Tuning a nanobody against an Actinomycetota esterase-family protein

A tryptophan on a target helix was the landmark of this site, lying among leucines near a strand with consecutive glycines. The target was a phospholipase/carboxylesterase/thioesterase domain-containing protein from Actinomycetota, and the binder was a 125-residue nanobody. All structures and binding outcomes here were predicted by computer, not measured.

Target: MIRELGFPDRETFTASYERASAWLDGLDFPPERTVIGGFSQGAVMSYALGLGADRPRPAGILALSGFVPTVGGFTLDLERPLPPIAIGHGTYDPVIGVDWGRQARERLEAVGADVLYREYPLPHTIDPGFLAELQHWIQQTFSAGSSAPAASREPS

Starting nanobody: QVQLVESGGGSVQAGGSLRLSCAASGSTYSIFLMGWFRQAPGKEREGVAALFTFSGGTYYANSVKGRFTVSLDNAKNTVYLQMNSLKPEDTALYYCAAQTIEFFVLGPFGSYTYWGQGTQVTVSA

Predicted starting complex, target first:
């Protein structure tokens, strides 16, 4: 997928994006009540699917050790209100350098996104402490949308 | 690939207890969410309980709060559902489900990639 960091290979990216997009369209979920997320390549795809011009806005985006992609033929839409976004990154990451996480935060905050951002002294991996915080962030994100998972919600 | 195998189902009288187990195997290191679901005959499958594996945070359907407890044994990669004060309306096929962190979509109740075969729980009046 990635030819050069920040600039994924166009053909590979487009194929993966189209497959994931079609898969999402087949789900029986309101898009505005979903959290899309992932780690590494999955984080890059989560940005693409959550911020793409031809995609509905999710309830939240969770991006772990990734970057916001720039790909020919693919258009991000940062003009519509952005969902809450959670970003985590290891400061010693040798695969996707931490500057990519910092740039994602800066770019998204500059256009008004509510970003939960954490760095930790780890390589290309995820901090257990941040995962615990993410559990709460996910629950808050669904509560704001009034459609929290049935297992966690009192009757209104 | 993750495989989930449920066990511990059976028949019990109302007021009784059962403990379900769900053993995870395969590529389990990236599982961050595990859940229990149930489906009664002629009804839609519904969420029962869920657990975040890294934090230990849990949630429950209102119909089972205070009666059911979900827990995790990390050393065995096994999640449990302790069911107390069982009622006839708890009769259902119970499923374990898991979601990994690499790429996921969580819907209103949660969206899970991996599912077990189910274990039957029958509660007689």
């Amino acid at each position: 997928m990635i030819r050069e960091l920040g600039f994924p290979d166009r053909e590979t990216f487009t194929a993966s994006y189209e497959r994931a997009s079609a898969w999402l369209d087949g789900l029986d979920f309101p898009p505005e009540r979903t959290v899309i997320g992932g780690f590494s390549q999955g984080a890059v795809m989560s940005y693409a699917l959550g911020l793409g011009a031809d995609r509905p806005r999710p309830a939240g985006i969770l991006a772990l050790s990734g970057f916001v992609p720039t790909v020919g033929g693919f258009t991000l839409d940062l003009e519509r209100p952005l969902p809450p976004i959670a970003i985590g990154h290891g400061t010693y990451d040798p695969v996707i350098g931490v500057d990519w996480g910092r740039q994602a935060r800066e770019r998204l905050e500059a256009v008004g996104a509510d970003v939960l951002y954490r760095e930790y002294p780890l390589p290309h991996t995820i901090d257990p402490g941040f995962l615990a915080e993410l559990q709460h962030w996910i629950q808050q994100t669904f509560s704001a949308g009034s459609s929290a998972p049935a297992a966690s919600r009192e009757p209104s | 690939q993750v495989q989930l195998v449920e066990s511990g189902g059976g028949s019990v009288q109302a007021g009784g207890s059962l403990r379900l187990s769900c053993a995870a195997s395969g590529s389990t290191y990236s599982i961050f969410l595990m859940g229990w679901f149930r489906q009664a005959p002629g009804k839609e499958r519904e969420g029962v309980a869920a657990l975040f594996t890294f934090s230990g945070g849990t949630y429950y359907a209102n119909s089972v709060k205070g009666r059911f407890t979900v827990s995790l044994d990390n050393a065995k990669n096994t999640v449990y559902l302790q069911m107390n004060s069982l009622k006839p309306e708890d009769t259902a096929l119970y499923y374990c489900a898991a979601q990994t962190i690499e790429f996921f979509v969580l819907g209103p109740f949660g969206s899970y990639t991996y599912w077990g075969q189910g274990t039957q729980v029958t509660v007689s009046a």

Numbering is sequential along each chain, with no antibody scheme. At the start, the binder's CDR3 made backbone hydrogen bonds along target strand 34–39, while CDR2 leaned on the target helix around Q135. Each round made substitutions in the best binder so far, called the reference.

Round 1 assessed F32I in CDR1, and the binder was predicted to perform like the reference, which stayed. The phenylalanine had only grazed target I138 and the isoleucine found no steady partner, so there was probably little to lose.

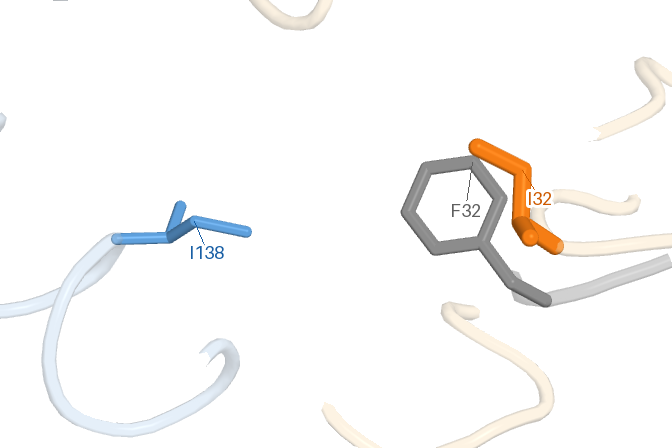
F32I near target I138, with the old side chain gray, the new one orange and target residues blue. Dashes in these pictures mark polar contacts in a single prediction; some don't hold up in repeat predictions, and the text doesn't count them.

Judged against the reference, E102F with L106G in CDR3 diminished predicted binding in round 2. Both positions kept their backbone hydrogen bonds, and F102 added contact with target F39, but glycine gave up the leucine's packing against target I138 and F142. That loss was a plausible cause, though the substitutions were not separated.

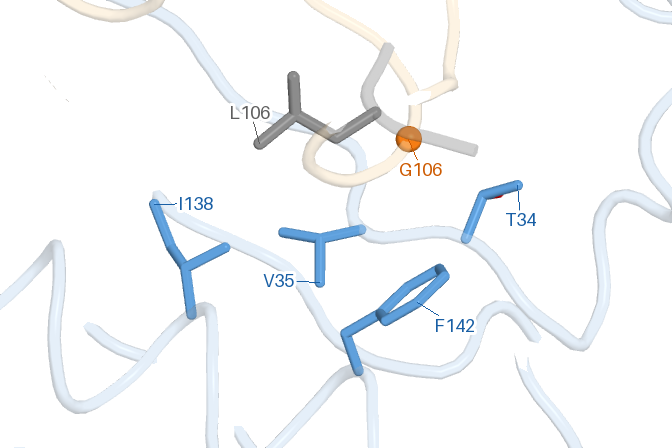
L106G beside target T34, V35, I138 and F142.

In round 3, following F103V and F104W, modelled affinity decreased sharply. Binder F103 had reached target I36, G42, M45 and L49, whereas valine reached only G42. Tryptophan at 104 kept target G37 and L62 but lost G38, and the pose shifted. An underfilled pocket, an oversized neighbouring ring or both could have been responsible.

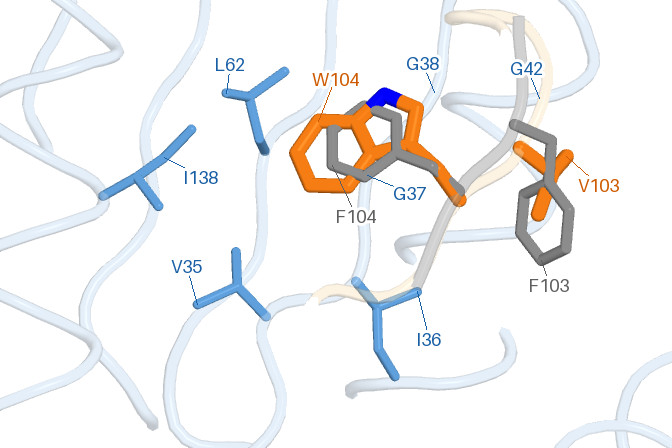
F103V and F104W with target strand V35–G38, G42 and L62.

The predicted binding of round 4's I101F and V105I variant paralleled the reference. F101 traded target L64 for F39 and L131, with a backbone hydrogen bond to F39. I105 kept the valine's place among target W23, L24, L27, T34 and I36 and added F29. The extra contact brought no evident benefit, and neither substitution was kept.

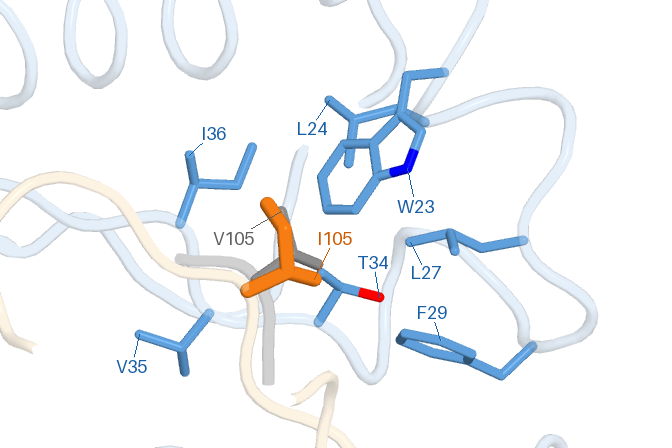
V105I among target W23, L24, L27, F29, T34 and I36.

In round 5, the F103T form was predicted to perform far worse than the reference. Threonine merely brushed target G37, G38 and G42, and the binder shifted. With 103 changed alone, this suggested that a small side chain could not replace the ring in that hydrophobic pocket.

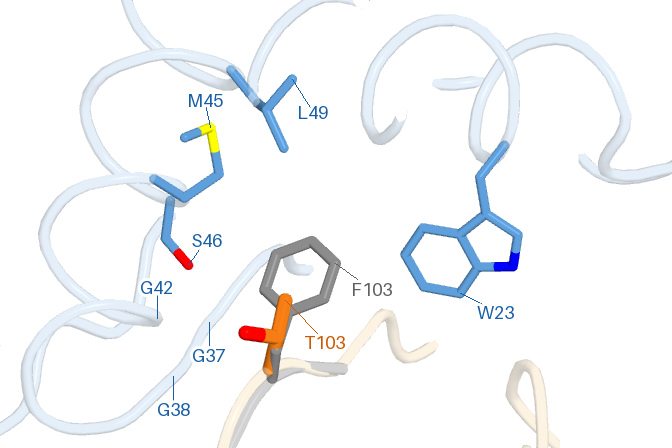
F103T with target W23, G37, G38, G42, M45 and L49.

Round 6 assessed P108E in CDR3, and computed binding was about level with the reference, so proline stayed. Contact with target F29 gave way to a salt bridge with target R33. Such ion pairs often gain little because both charges must shed water, which may have applied here.

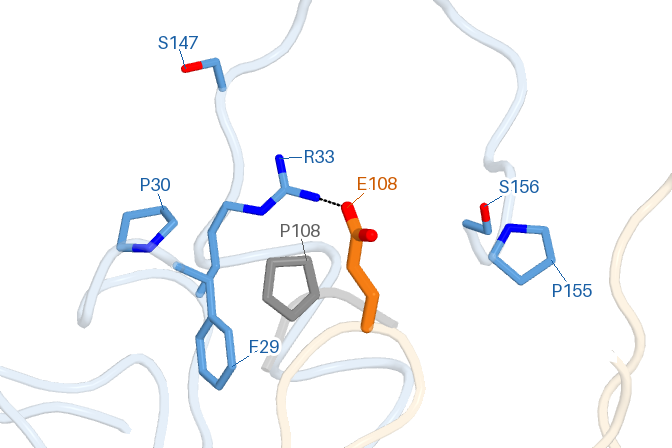
P108E near target F29, P30 and R33.

Judged against the reference, S111P conferred improved predicted binding in round 7. Late in CDR3, serine had touched target F29, and proline reached L27 as well. Its nonpolar ring probably suited that greasy patch and may also have stiffened the loop. S111P became part of the reference.

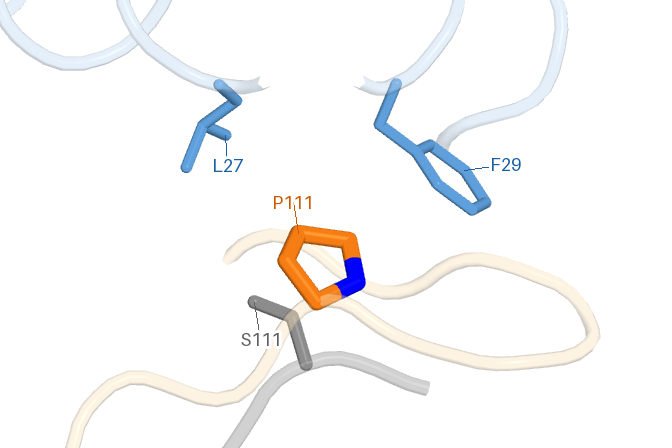
S111P beside target L27 and F29.

Following I101L in round 8, expected affinity decreased. In the new reference, I101 made a backbone hydrogen bond to target F39 and rested against L64 and I126. Leucine kept the bond and I126 but exchanged L64 for L131, and the pose moved. These side chains are similarly hydrophobic, so shape was the likelier issue.

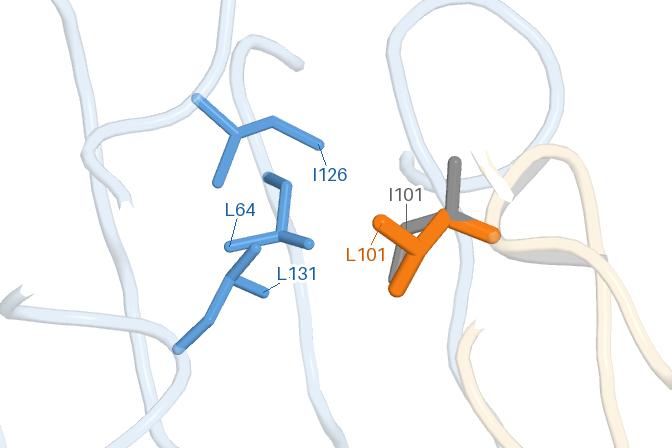
I101L with target L64, I126 and L131.

In round 9, the I101N variant's modelled binding fell far below the reference. Asparagine held no steady target contact, even the backbone bond, and in the shifted pose binder L106 lost target F142. A polar amide seemed poorly suited to the space beside target L64 and I126.

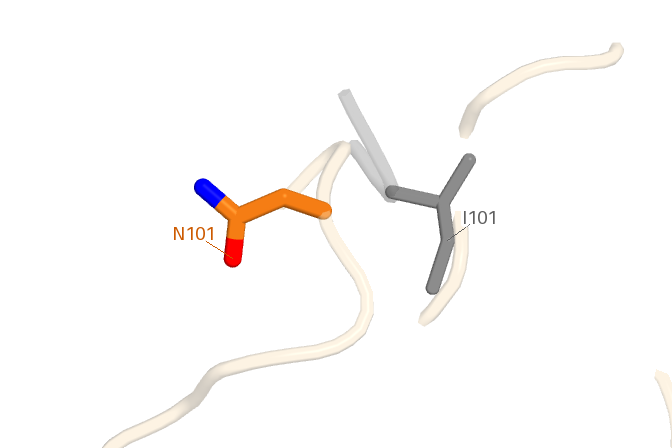
I101N, with the old binder laid onto the new pose and no target residue close enough to draw.

The L106D form in round 10 did far worse than the reference in predicted binding. The backbone bond to target V35 survived, but contact with I138 and F142 vanished and the pose changed. Charge beside those nonpolar residues was probably costly, and the lost packing echoed the earlier glycine variant.

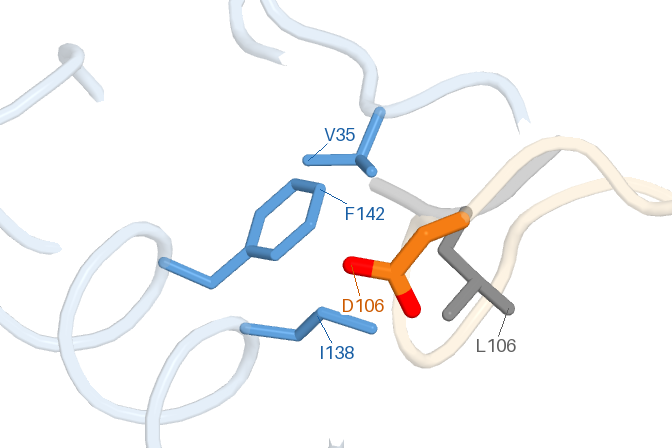
L106D with target V35, I138 and F142.

Round 11 assessed F52H in CDR2, and the binder was predicted to underperform the reference. Phenylalanine had lain against target Q135, while histidine only skimmed I138. The binder moved, and its F54 lost target A132. The smaller, more polar ring apparently covered this helix less well.

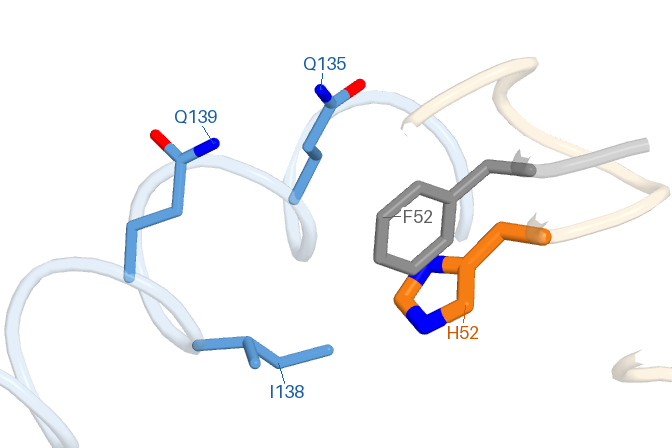
F52H near target Q135, I138 and Q139.

Compared with the reference, G107S with Y112F improved computed binding in round 12, and both CDR3 substitutions were carried forward. Glycine had made only glancing contacts, but serine settled against target F29 and T34 and hydrogen-bonded to the backbone of R33. Position 112 had no steady target contact before or after. The contacts pointed toward serine, but neither substitution was tested alone.

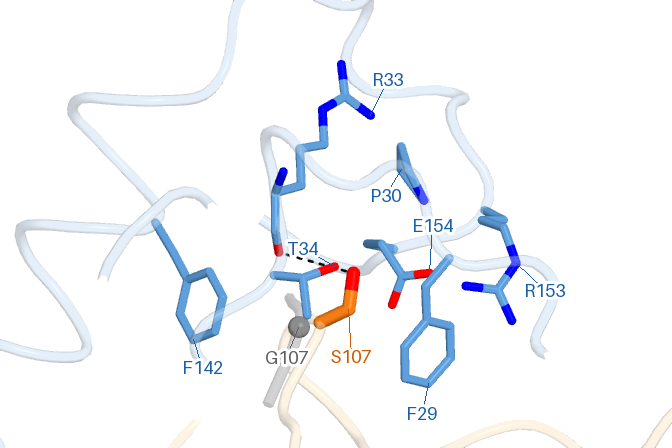
G107S with target F29, R33, T34 and F142.

Following I101P in round 13, predicted affinity increased, making this the new reference. Proline kept the backbone bond to target F39 and the contact with I126. It lost L64, as leucine had, so that contact could not by itself explain the outcomes here. Elsewhere, binder F54 gained target P128 and A132, and binder F103 gained W23. Proline may have held CDR3 in a shape that seated its neighbours better.

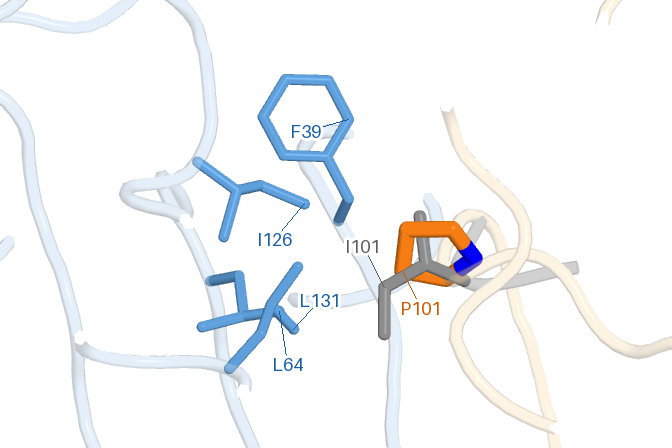
I101P with target F39, L64, I126 and L131.

In round 14, the F104A and G110A variant's predicted binding greatly underperformed the reference. Binder F104 had lain over target G37 and L62, and G110 had just grazed F29. The variant could not be placed reliably, leaving no new contacts to interpret. Losing the ring, losing glycine's flexibility or both might have mattered.

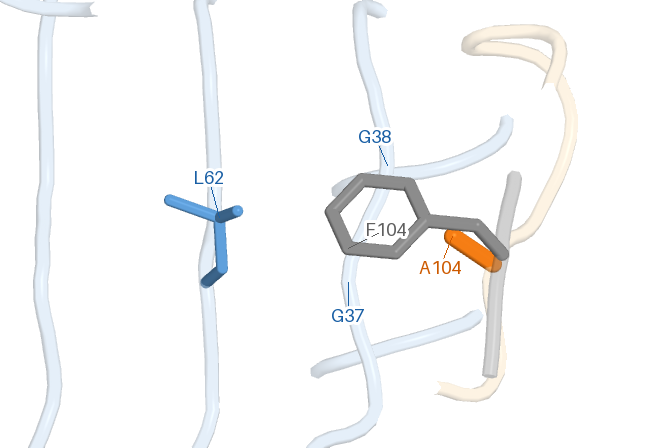
F104A with target G37, G38 and L62.

The F104L form in round 15 was modelled as binding worse than the reference. Leucine kept the backbone bond and contact with target G37 but fell short of L62, while binder F103 lost target W23 and G42. Hydrophobicity alone seemed insufficient, perhaps because a flat ring better covered the bare glycine surface.

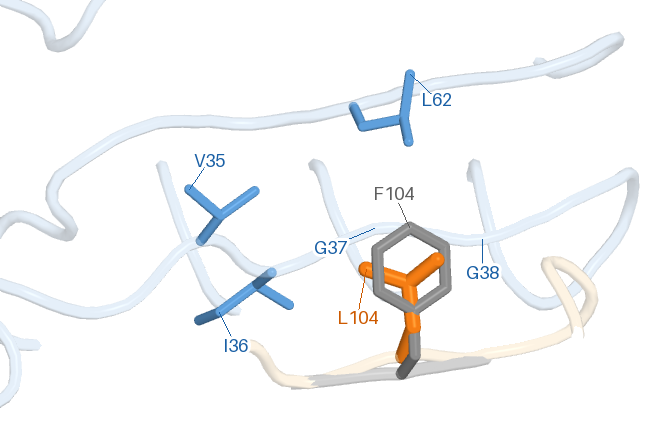
F104L beside target strand V35–G38 and L62.

Round 16 assessed F103S, and predicted binding dropped far below the reference. The ring's contacts with target W23, I36, G42 and L49 gave way to faint ones with the glycines. As with threonine and valine, the pocket was probably left underfilled, and new contacts from binder F32 did not compensate.

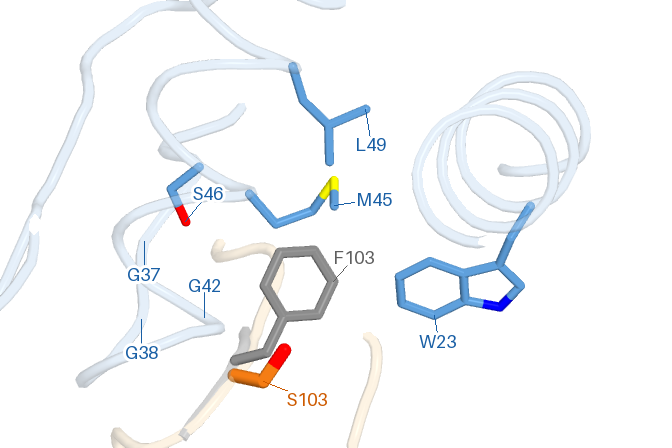
F103S with target W23, G37, G38, G42 and L49.

The best design overall came from round 13. It carried I101P, G107S, S111P and Y112F, and was predicted to bind far better than the start, with a confidently modelled interface.

Final nanobody: QVQLVESGGGSVQAGGSLRLSCAASGSTYSIFLMGWFRQAPGKEREGVAALFTFSGGTYYANSVKGRFTVSLDNAKNTVYLQMNSLKPEDTALYYCAAQTPEFFVLSPFGPFTYWGQGTQVTVSA

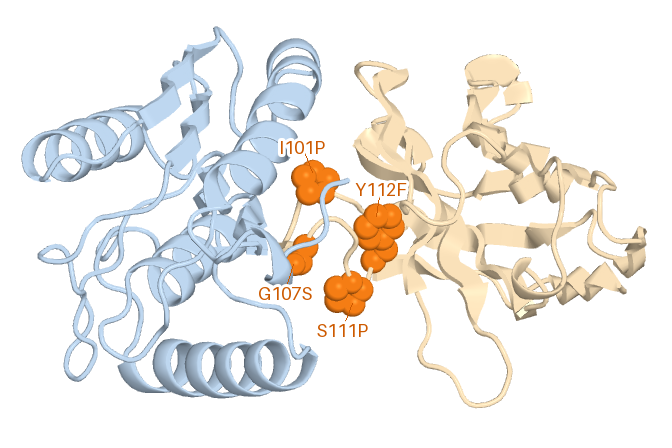
The whole final complex, with the target pale blue, the binder pale orange and side chains that differ from the start as orange spheres.

For this target, the predictions favored a CDR3 that paired its backbone with target V35, G37 and F39 and filled the surrounding space with nonpolar side chains. That meant phenylalanine at binder 103 for the pocket by target I36, G42 and L49, phenylalanine at 104 over G37 and L62, and leucine at 106 against I138 and F142. An aliphatic residue at binder 105 sat by target W23, and phenylalanine at 52 suited the Q135 helix.

Around that core, the predictions favored proline at binder 101 and 111, and serine at 107 together with phenylalanine at 112. They disfavored shrinking 103 or 104, aspartate at 106, histidine at 52, and asparagine or even leucine at 101. Added contacts alone, including a salt bridge from 108, did not guarantee better predicted binding.